# Shaping a helical minibinder against a thioesterase domain protein

The target is a putative thioesterase domain-containing protein from Chloroflexota, with this sequence: MHDYTEAAAALQVTFDHEIPITGHIGIRVESYDGKRLVLSAPLKPNINHKATAFAGSLNSLVTLAGWGLIWLLLREWNISATTVIQDSACNYRRPVTRDFTATCVKPDEAELAYFARMLREKGRARLELQAEMRENDLVAVSFSGRYVVHVHQA

The starting binder has 67 residues: NKEKIKEIIAELRKIRKSLKEINPALYEADIAVSDISDEAEEEVQELIDLVNELVRAVDDIIEDLSQ

The predicted pose of the binder on its target:
């Protein structure tokens, strides 16, 4: 039986200390169950001129959902590495009008095995992740990001 | 014409499944060439990217039809 509360708390500490802008946006680790990561942010500090969520804040949250999922994988595998995003696409399909969440789900077993094997054998790997925001059960934001991970030299 | 839309979505899900089934072979190809040629590895990674693009396109169509 796995309890992911410590992993989620560790990711939150990482955001707080290593990515200070997350504090200004109000980004919180909402939940992590070993497969699905949910991040949240409040509307109020992220309001745009039309009283909906600022696209930059939305982009930040979905980007960090992918980054955070990789951070959790690396923690689970006890791998010390640096993760950066190489490129991404973000589609703002509908306005976000309330406090918002971004969800990122682990890729399938074959892709995870490939990612882990490249990290172990080559010290580097890349991974494409999808994240989304839903409001009233409709996709408001869809996101695809390609991340590059470099294992630290011992 | 909800029944026809359901049938179209079912066919699109079959296509999605077939595309995803390509990925393990591409992962093995990437691993195999990664020690041999940076150029070949880049080309294999481009194939992975193209398959992923097709899967996303199929997912977008399914989402649009599901409205």
């Amino acid at each position: 039986m796995h309890d992911y509360t410590e992993a989620a708390a560790a990711l939150q500490v990482t955001f707080d200390h290593e990515i200070p802008i997350t504090g200004h946006i109000g980004i919180r680790v909402e939940s992590y169950d070993g497969k699905r990561l949910v991040l949240s942010a409040p509307l109020k500090p992220n309001i745009n001129h039309k009283a909906t969520a600022f696209a930059g804040s939305l982009n930040s949250l979905v980007t960090l959902a992918g980054w955070g999922l990789i951070w959790l994988l690396l923690r689970e595998w006890n791998i010390s590495a640096t993760t950066v995003i190489q490129d991404s696409a973000c589609n703002y399909r509908r306005p976000v009008t309330r406090d918002f969440t971004a969800t990122c789900v682990k890729p399938d077993e074959a892709e995870l095995a490939y990612f882990a094997r490249m990290l172990r054998e080559k010290g580097r790997a890349r991974l494409e992740l999808q994240a989304e925001m839903r409001e009233n059960d409709l996709v408001a934001v869809s996101f695809s990001g390609r991340y590059v991970v470099h294992v630290h030299q011992a | 014409n909800k029944e026809k839309i359901k049938e179209i979505i079912a066919e699109l899900r079959k296509i999605r499944k077939s595309l995803k089934e390509i990925n393990p072979a591409l992962y093995e190809a990437d691993i195999a060439v990664s020690d041999i040629s940076d150029e070949a590895e880049e080309e294999v990674q481009e194939l992975i990217d193209l398959v992923n693009e097709l899967v996303r396109a199929v997912d977008d169509i399914i989402e649009d039809l599901s409205q």

The binder lays two helices across the site. Its first meets a helical stretch of the target carrying A110, E111, Y114, R117 and K122. Its second crosses the target's strands, where R124, R126 and R146 lie near the acidic E128, and reaches toward V139 and the loop residue R93. Throughout, positions up to 67 are the binder's and higher numbers are the target's.

All structures and outcomes here are computed predictions, so real binding may differ. Each design adds mutations to the template, the best design so far, and they carry forward only if it outperforms that template.

## Around target Y114 and the arginine cluster

Design 1: What follows from D to E at position 30 and D to P at position 49?

Prediction: The pair is expected to be harmful. In the template, D30 hydrogen-bonds to target Y114, and D49 forms salt bridges with R126 and R146. The mutant cannot be placed reliably on the target, so its contacts are unknown. Proline tends to break helices, making it a plausible but unproven cause.

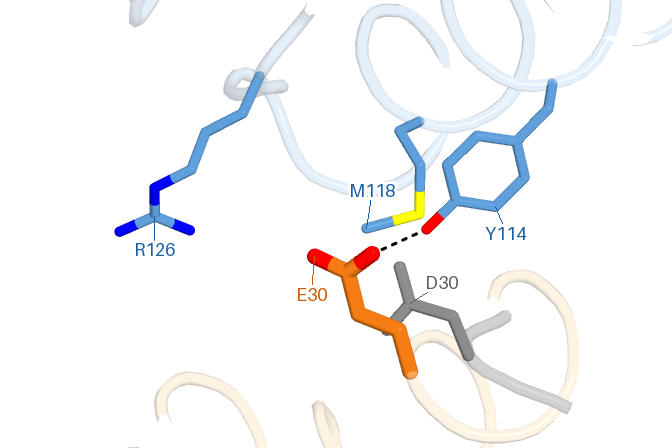
D to E at position 30 near target Y114, M118 and R126, with the old side chain gray, the new one orange and target residues blue. Dashes in these pictures mark polar contacts in a single prediction; some don't hold up in repeat predictions, and the text doesn't count them.

Design 2: How about D to N at position 30 with Q to F at position 45?

Prediction: This design underperforms in silico. N30 preserves the hydrogen bond to target Y114. F45 still rests against R126 but lacks glutamine's backbone hydrogen bond with it. Elsewhere, the binder's S34 and D49 lose links to K122 and R126, while E42 and N52 gain links to R126 and E128. These mixed changes single out neither mutation.

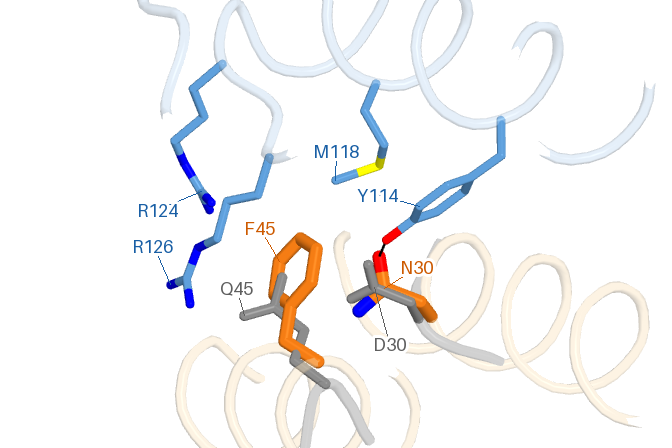
D to N at position 30 and Q to F at position 45, with target Y114, M118, R124 and R126.

Design 3: What comes of Y to F at position 27, N to H at position 52 and D to E at position 60?

Prediction: Modelled binding is improved, and all three mutations enter the template. F27 sits against target A110, E111 and Y114 as tyrosine does, and E60 keeps the salt bridge to R93. Where N52 only grazes E128, H52 leans on it and hydrogen-bonds to both E111 and E128. Histidine can donate hydrogen bonds to acids, which may explain the gain, although its effect is not isolated.

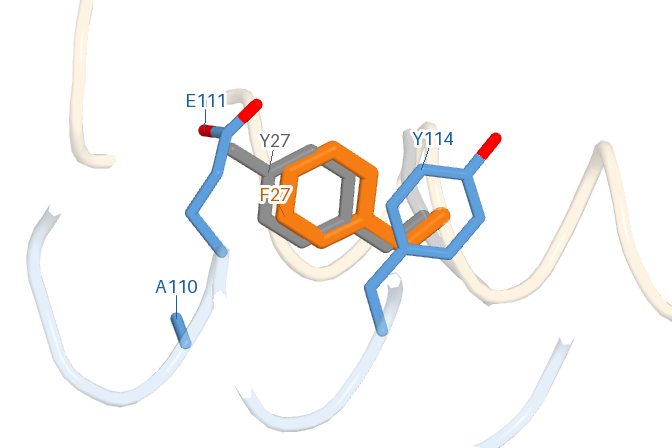
Y to F at position 27, beside target A110, E111 and Y114.

Design 4: What is the effect of K to Y at position 20 plus D to E at position 49?

Prediction: Computed binding is reduced. K20's salt bridge with target D108 gives way to a glancing contact from the uncharged tyrosine. E49 bridges to R146 but no longer to R126, and the binder's Q45 also lets go of R126. Losing either charge pair could account for the decline.

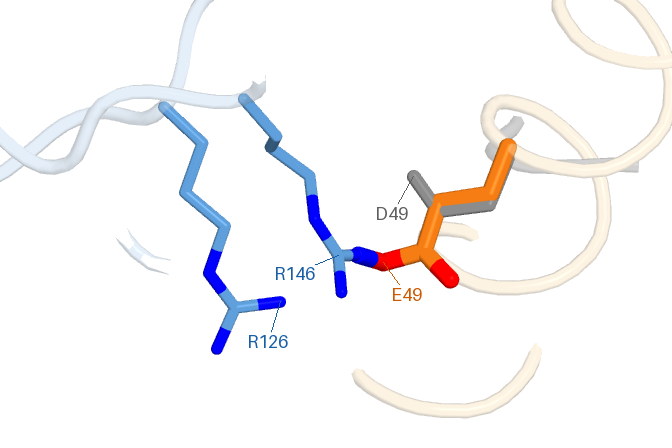
D to E at position 49, with target R126 and R146.

## The target's R93 loop and helical face

Design 5: What does E to D at position 60 do alone?

Prediction: It is expected to be harmless, with no gain, so the template keeps E60. The shorter aspartate loses the salt bridge to target R93 and finds no steady partner. That bridge seems dispensable here, and position 60 is probably not the main source of design 3's gain.

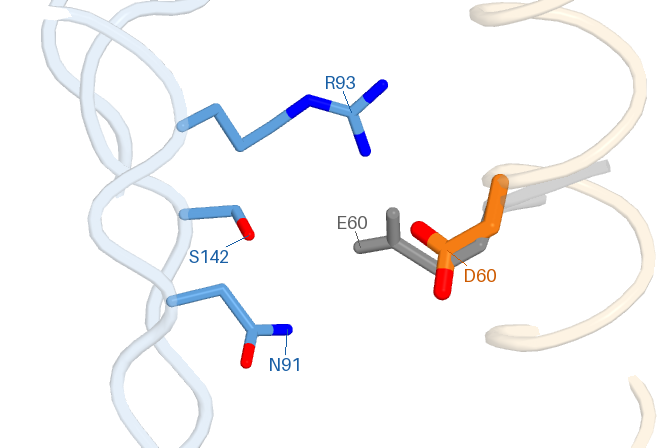
E to D at position 60, near target N91, R93 and S142.

Design 6: How does F to M at position 27 fare?

Prediction: In the model, it is severely damaging. Methionine touches the same target residues as phenylalanine, A110, E111 and Y114, so the contacts alone do not explain the drop. A flat, rigid ring may fit this surface much better than a flexible chain.

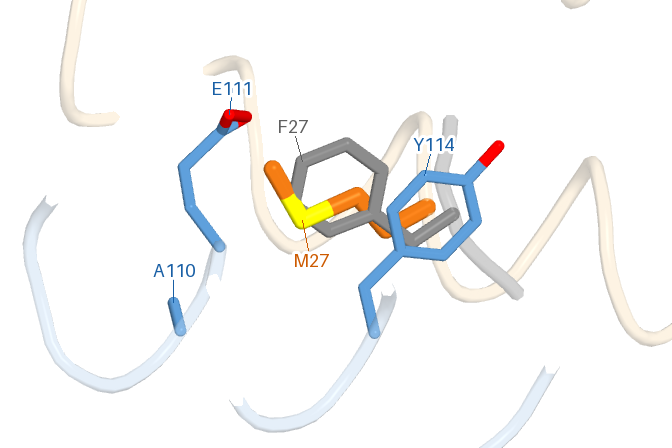
F to M at position 27, with target A110, E111 and Y114.

Design 7: What happens with D to Y at position 35?

Prediction: The mutant outperforms the template in silico and replaces it. Aspartate's salt bridge with target K122 disappears, while tyrosine lies against that lysine and hydrogen-bonds to E121. The binder's S34 now bonds to K122 through the backbone. Lysine has a long hydrocarbon stem, and covering it while reaching E121 may be worth more than an exposed charge pair.

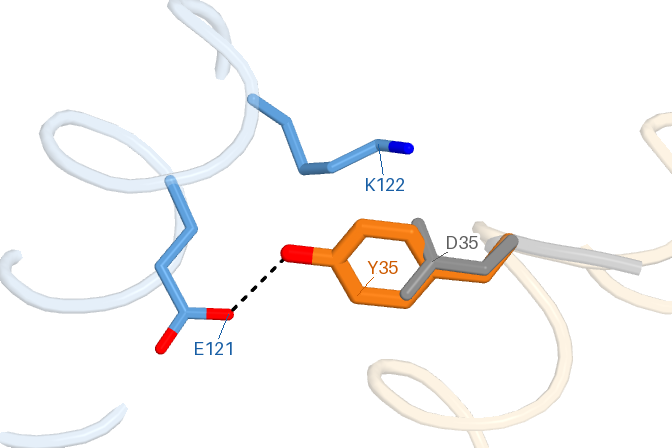
D to Y at position 35, beside target E121 and K122.

## Along the target's strands and their edge

Design 8: What results from Q to Y at position 45 and D to N at position 64?

Prediction: Modelled binding is essentially unchanged, and neither mutation is kept. Y45 extends glutamine's contact with target R126 to R146, while N64 swaps a salt bridge to R93 for a hydrogen bond. R126 pairs with the binder's E41 and E42 instead of D49, so gains and losses may cancel.

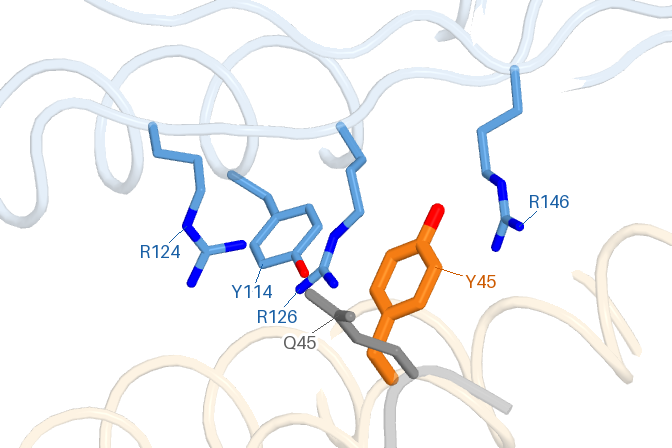
Q to Y at position 45, among target Y114, R124, R126 and R146.

Design 9: What about Q to N at position 67, the binder's tip?

Prediction: The mutation is expected to be tolerated, but the template stays as it is. Glutamine's hydrogen bond to target R94 is replaced by asparagine's contact with L138. A chain end may be mobile enough to use either arrangement.

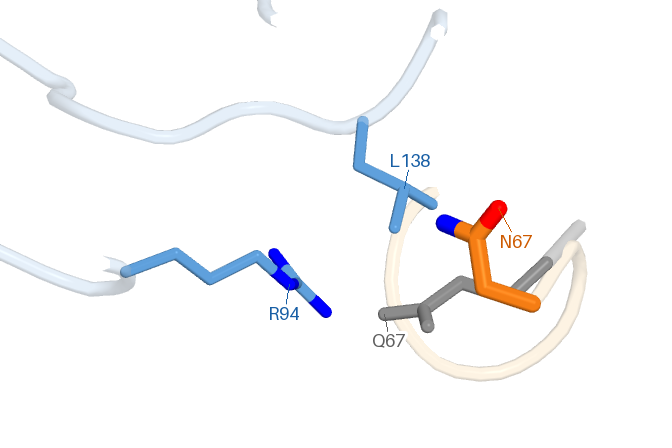
Q to N at position 67, near target R94 and L138.

Design 10: Where do Y to D at position 35 and E to I at position 63 lead?

Prediction: The design roughly ties in silico and is not adopted. D35 recovers its salt bridge to target K122 but forfeits tyrosine's bond to E121. I63 gives up glutamate's bridge to R134, stays against V139 and adds contact with R93. Since design 7 favors tyrosine at 35, isoleucine may be compensating for its removal.

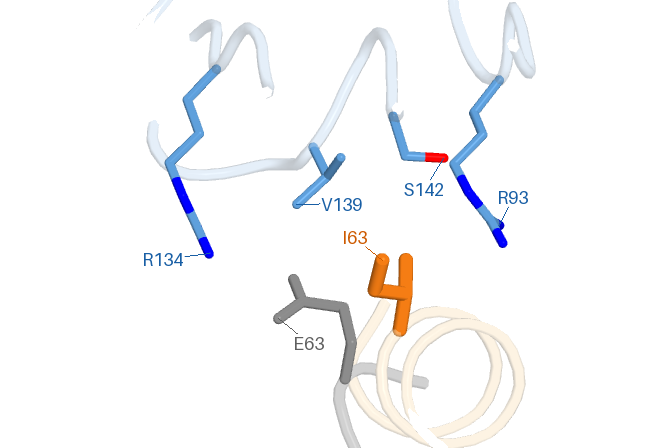
E to I at position 63, with target R93, R134, V139 and S142.

Design 11: How do I to T at position 8 and D to H at position 49 play out?

Prediction: Together they are expected to be advantageous, and both join the template. Neither residue at position 8 has a lasting target contact. D49 bridges to target R126 and R146 but sits near the like-charged E128, whereas H49 hydrogen-bonds to E128 and still touches R146. The binder's E42 and E46 take over the arginine bridges, though H52 and R56 lose polar links to E128. Relief of charge repulsion is a reasonable explanation, but T8 could also contribute.

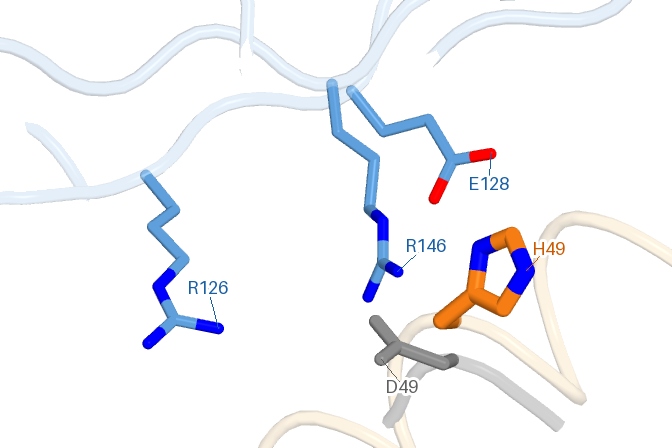
D to H at position 49, beside target R126, E128 and R146.

## The Y114 patch and the V139 edge

Design 12: What comes of I to V at position 31, S to H at position 34 and E to K at position 63?

Prediction: Computed binding is sharply reduced. I31 nestles against target Y114, R117 and M118, but the smaller valine reaches only R117. H34 touches K122 without serine's backbone hydrogen bond. K63 switches salt bridge partners from R134 to E132 and lies against the positively charged R93. Thinner nonpolar contact at 31 is one suspect, but any of the three could be responsible.

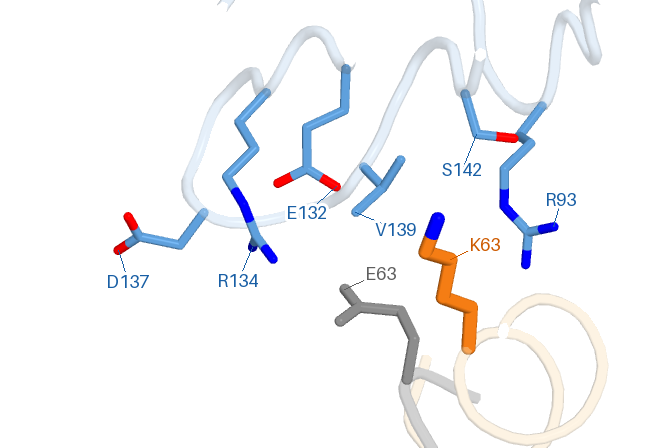
E to K at position 63, among target R93, E132, R134 and V139.

Design 13: What follows from F to N at position 27 with E to F at position 46?

Prediction: The pair underperforms by a wide margin in silico. N27 stays against target Y114 and makes a backbone hydrogen bond with it, but loses the ring's contacts with A110 and E111. F46 has no stable partner to replace glutamate's bridge to R146. The result fits design 6's apparent need for a ring at 27, though the lost bridge may matter too.

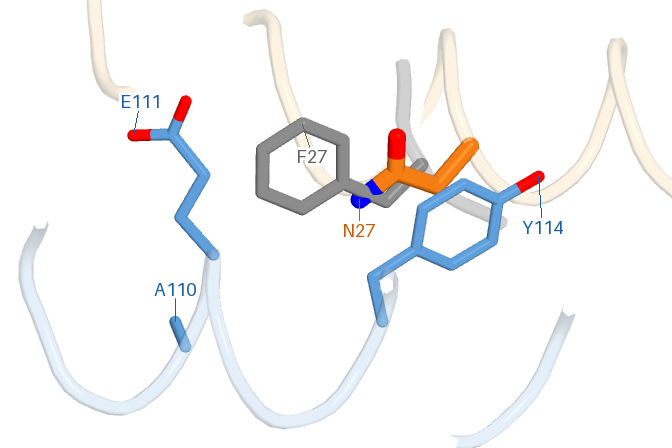
F to N at position 27, near target A110, E111 and Y114.

Design 14: What happens with Q to L at position 45 and E to I at position 63?

Prediction: The combination is modelled as helpful and becomes the template. L45 drops glutamine's hydrogen bond to target Y114 but remains against R126. I63 again trades the R134 bridge for contact with R93 alongside V139, and the binder's E60 gains links to R93 and S142. Aliphatic side chains plausibly suit valine and the arginine stems, although the two mutations' shares are unknown.

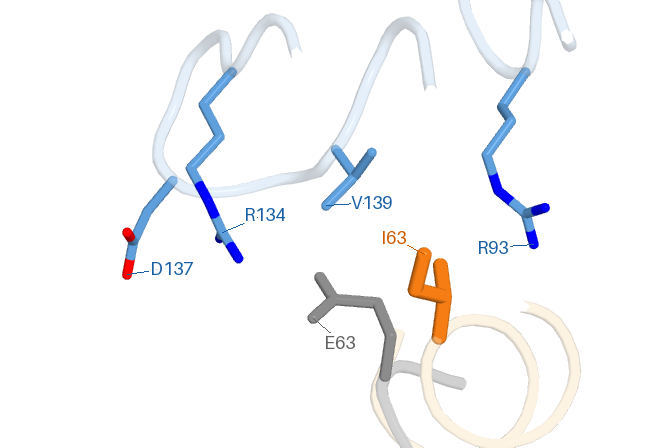
E to I at position 63, beside target R93, R134, D137 and V139.

## From the helical face across to R93

Design 15: How do F to Y at position 27 and E to D at position 41 fare?

Prediction: Modelled binding is about the same, so F27 and E41 stay. Tyrosine covers the same target residues, A110, E111 and Y114, and D41 maintains the salt bridge to R124. The binder's E28 loses its bridge to R117 without evident cost. Either ring appears to serve at position 27.

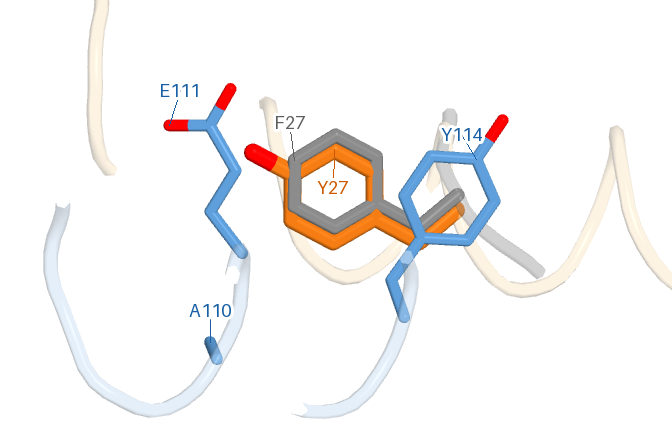
F to Y at position 27, with target A110, E111 and Y114.

Design 16: What is the effect of D to W at position 30 and L to W at position 45?

Prediction: This pair is expected to be highly damaging. W30 abandons aspartate's hold on target Y114 for M118 and R126. W45 spreads beyond R126 to L127, E128 and R146, and hydrogen-bonds to Q86. Meanwhile, the binder's F27 slips off A110 and H49 loosens against E128. The bulky rings may gain their contacts by disturbing the surrounding fit.

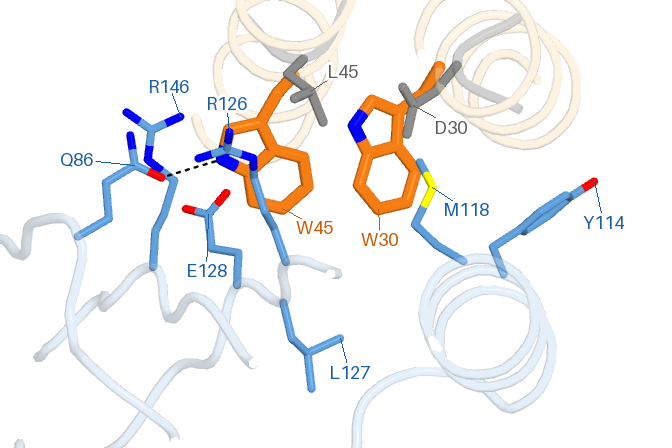
L to W at position 45 and D to W at position 30, among target Q86, Y114, M118, R126, E128 and R146.

Design 17: What does E to R at position 60 do?

Prediction: It is harmful in silico. E60 hydrogen-bonds to target N91 and S142 and forms a salt bridge with R93, while arginine holds no steady contact. Because aspartate also loses contact in design 5 yet is tolerated, repulsion from R93 or added bulk may matter more than the missing bonds.

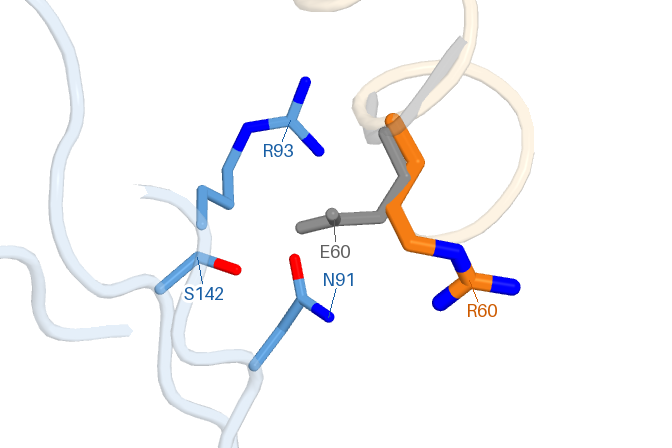
E to R at position 60, near target N91, R93 and S142.

## The whole interface

Design 14 is the best overall, with a confidently modelled interface and predicted binding far better than the start's. It carries T8, F27, Y35, L45, H49, H52, E60 and I63.

Its sequence is: NKEKIKETIAELRKIRKSLKEINPALFEADIAVSYISDEAEEEVLELIHLVHELVRAVDEIIIDLSQ

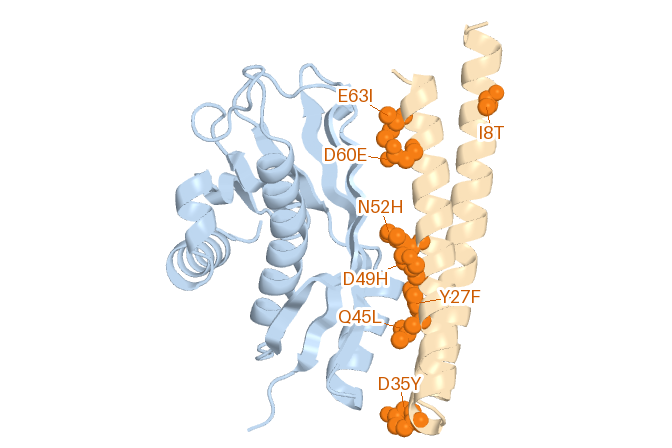
The final complex, with the target pale blue, the binder pale orange and side chains that differ from the start as orange spheres.

On the binder's first helix, the predictions favor phenylalanine or tyrosine at 27 against target A110, E111 and Y114, and tyrosine at 35 against E121 and K122. D30 and I31 look worth preserving beside Y114, as does K20 opposite D108, although these are only changed alongside other mutations.

On the second helix, the favored pattern puts acids at 41, 42 and 46 opposite target R124, R126 and R146, and histidines at 49 and 52 beside E128. Leucine at 45 lies along R126, isoleucine at 63 meets R93 and V139, and an acid at 60 faces R93. Much of this pattern rests on combined mutations.

The predictions disfavor losing the ring at 27 and placing arginine at 60. With less certainty about individual causes, they also argue against proline within the second helix, a smaller side chain at 31, and paired tryptophans at 30 and 45.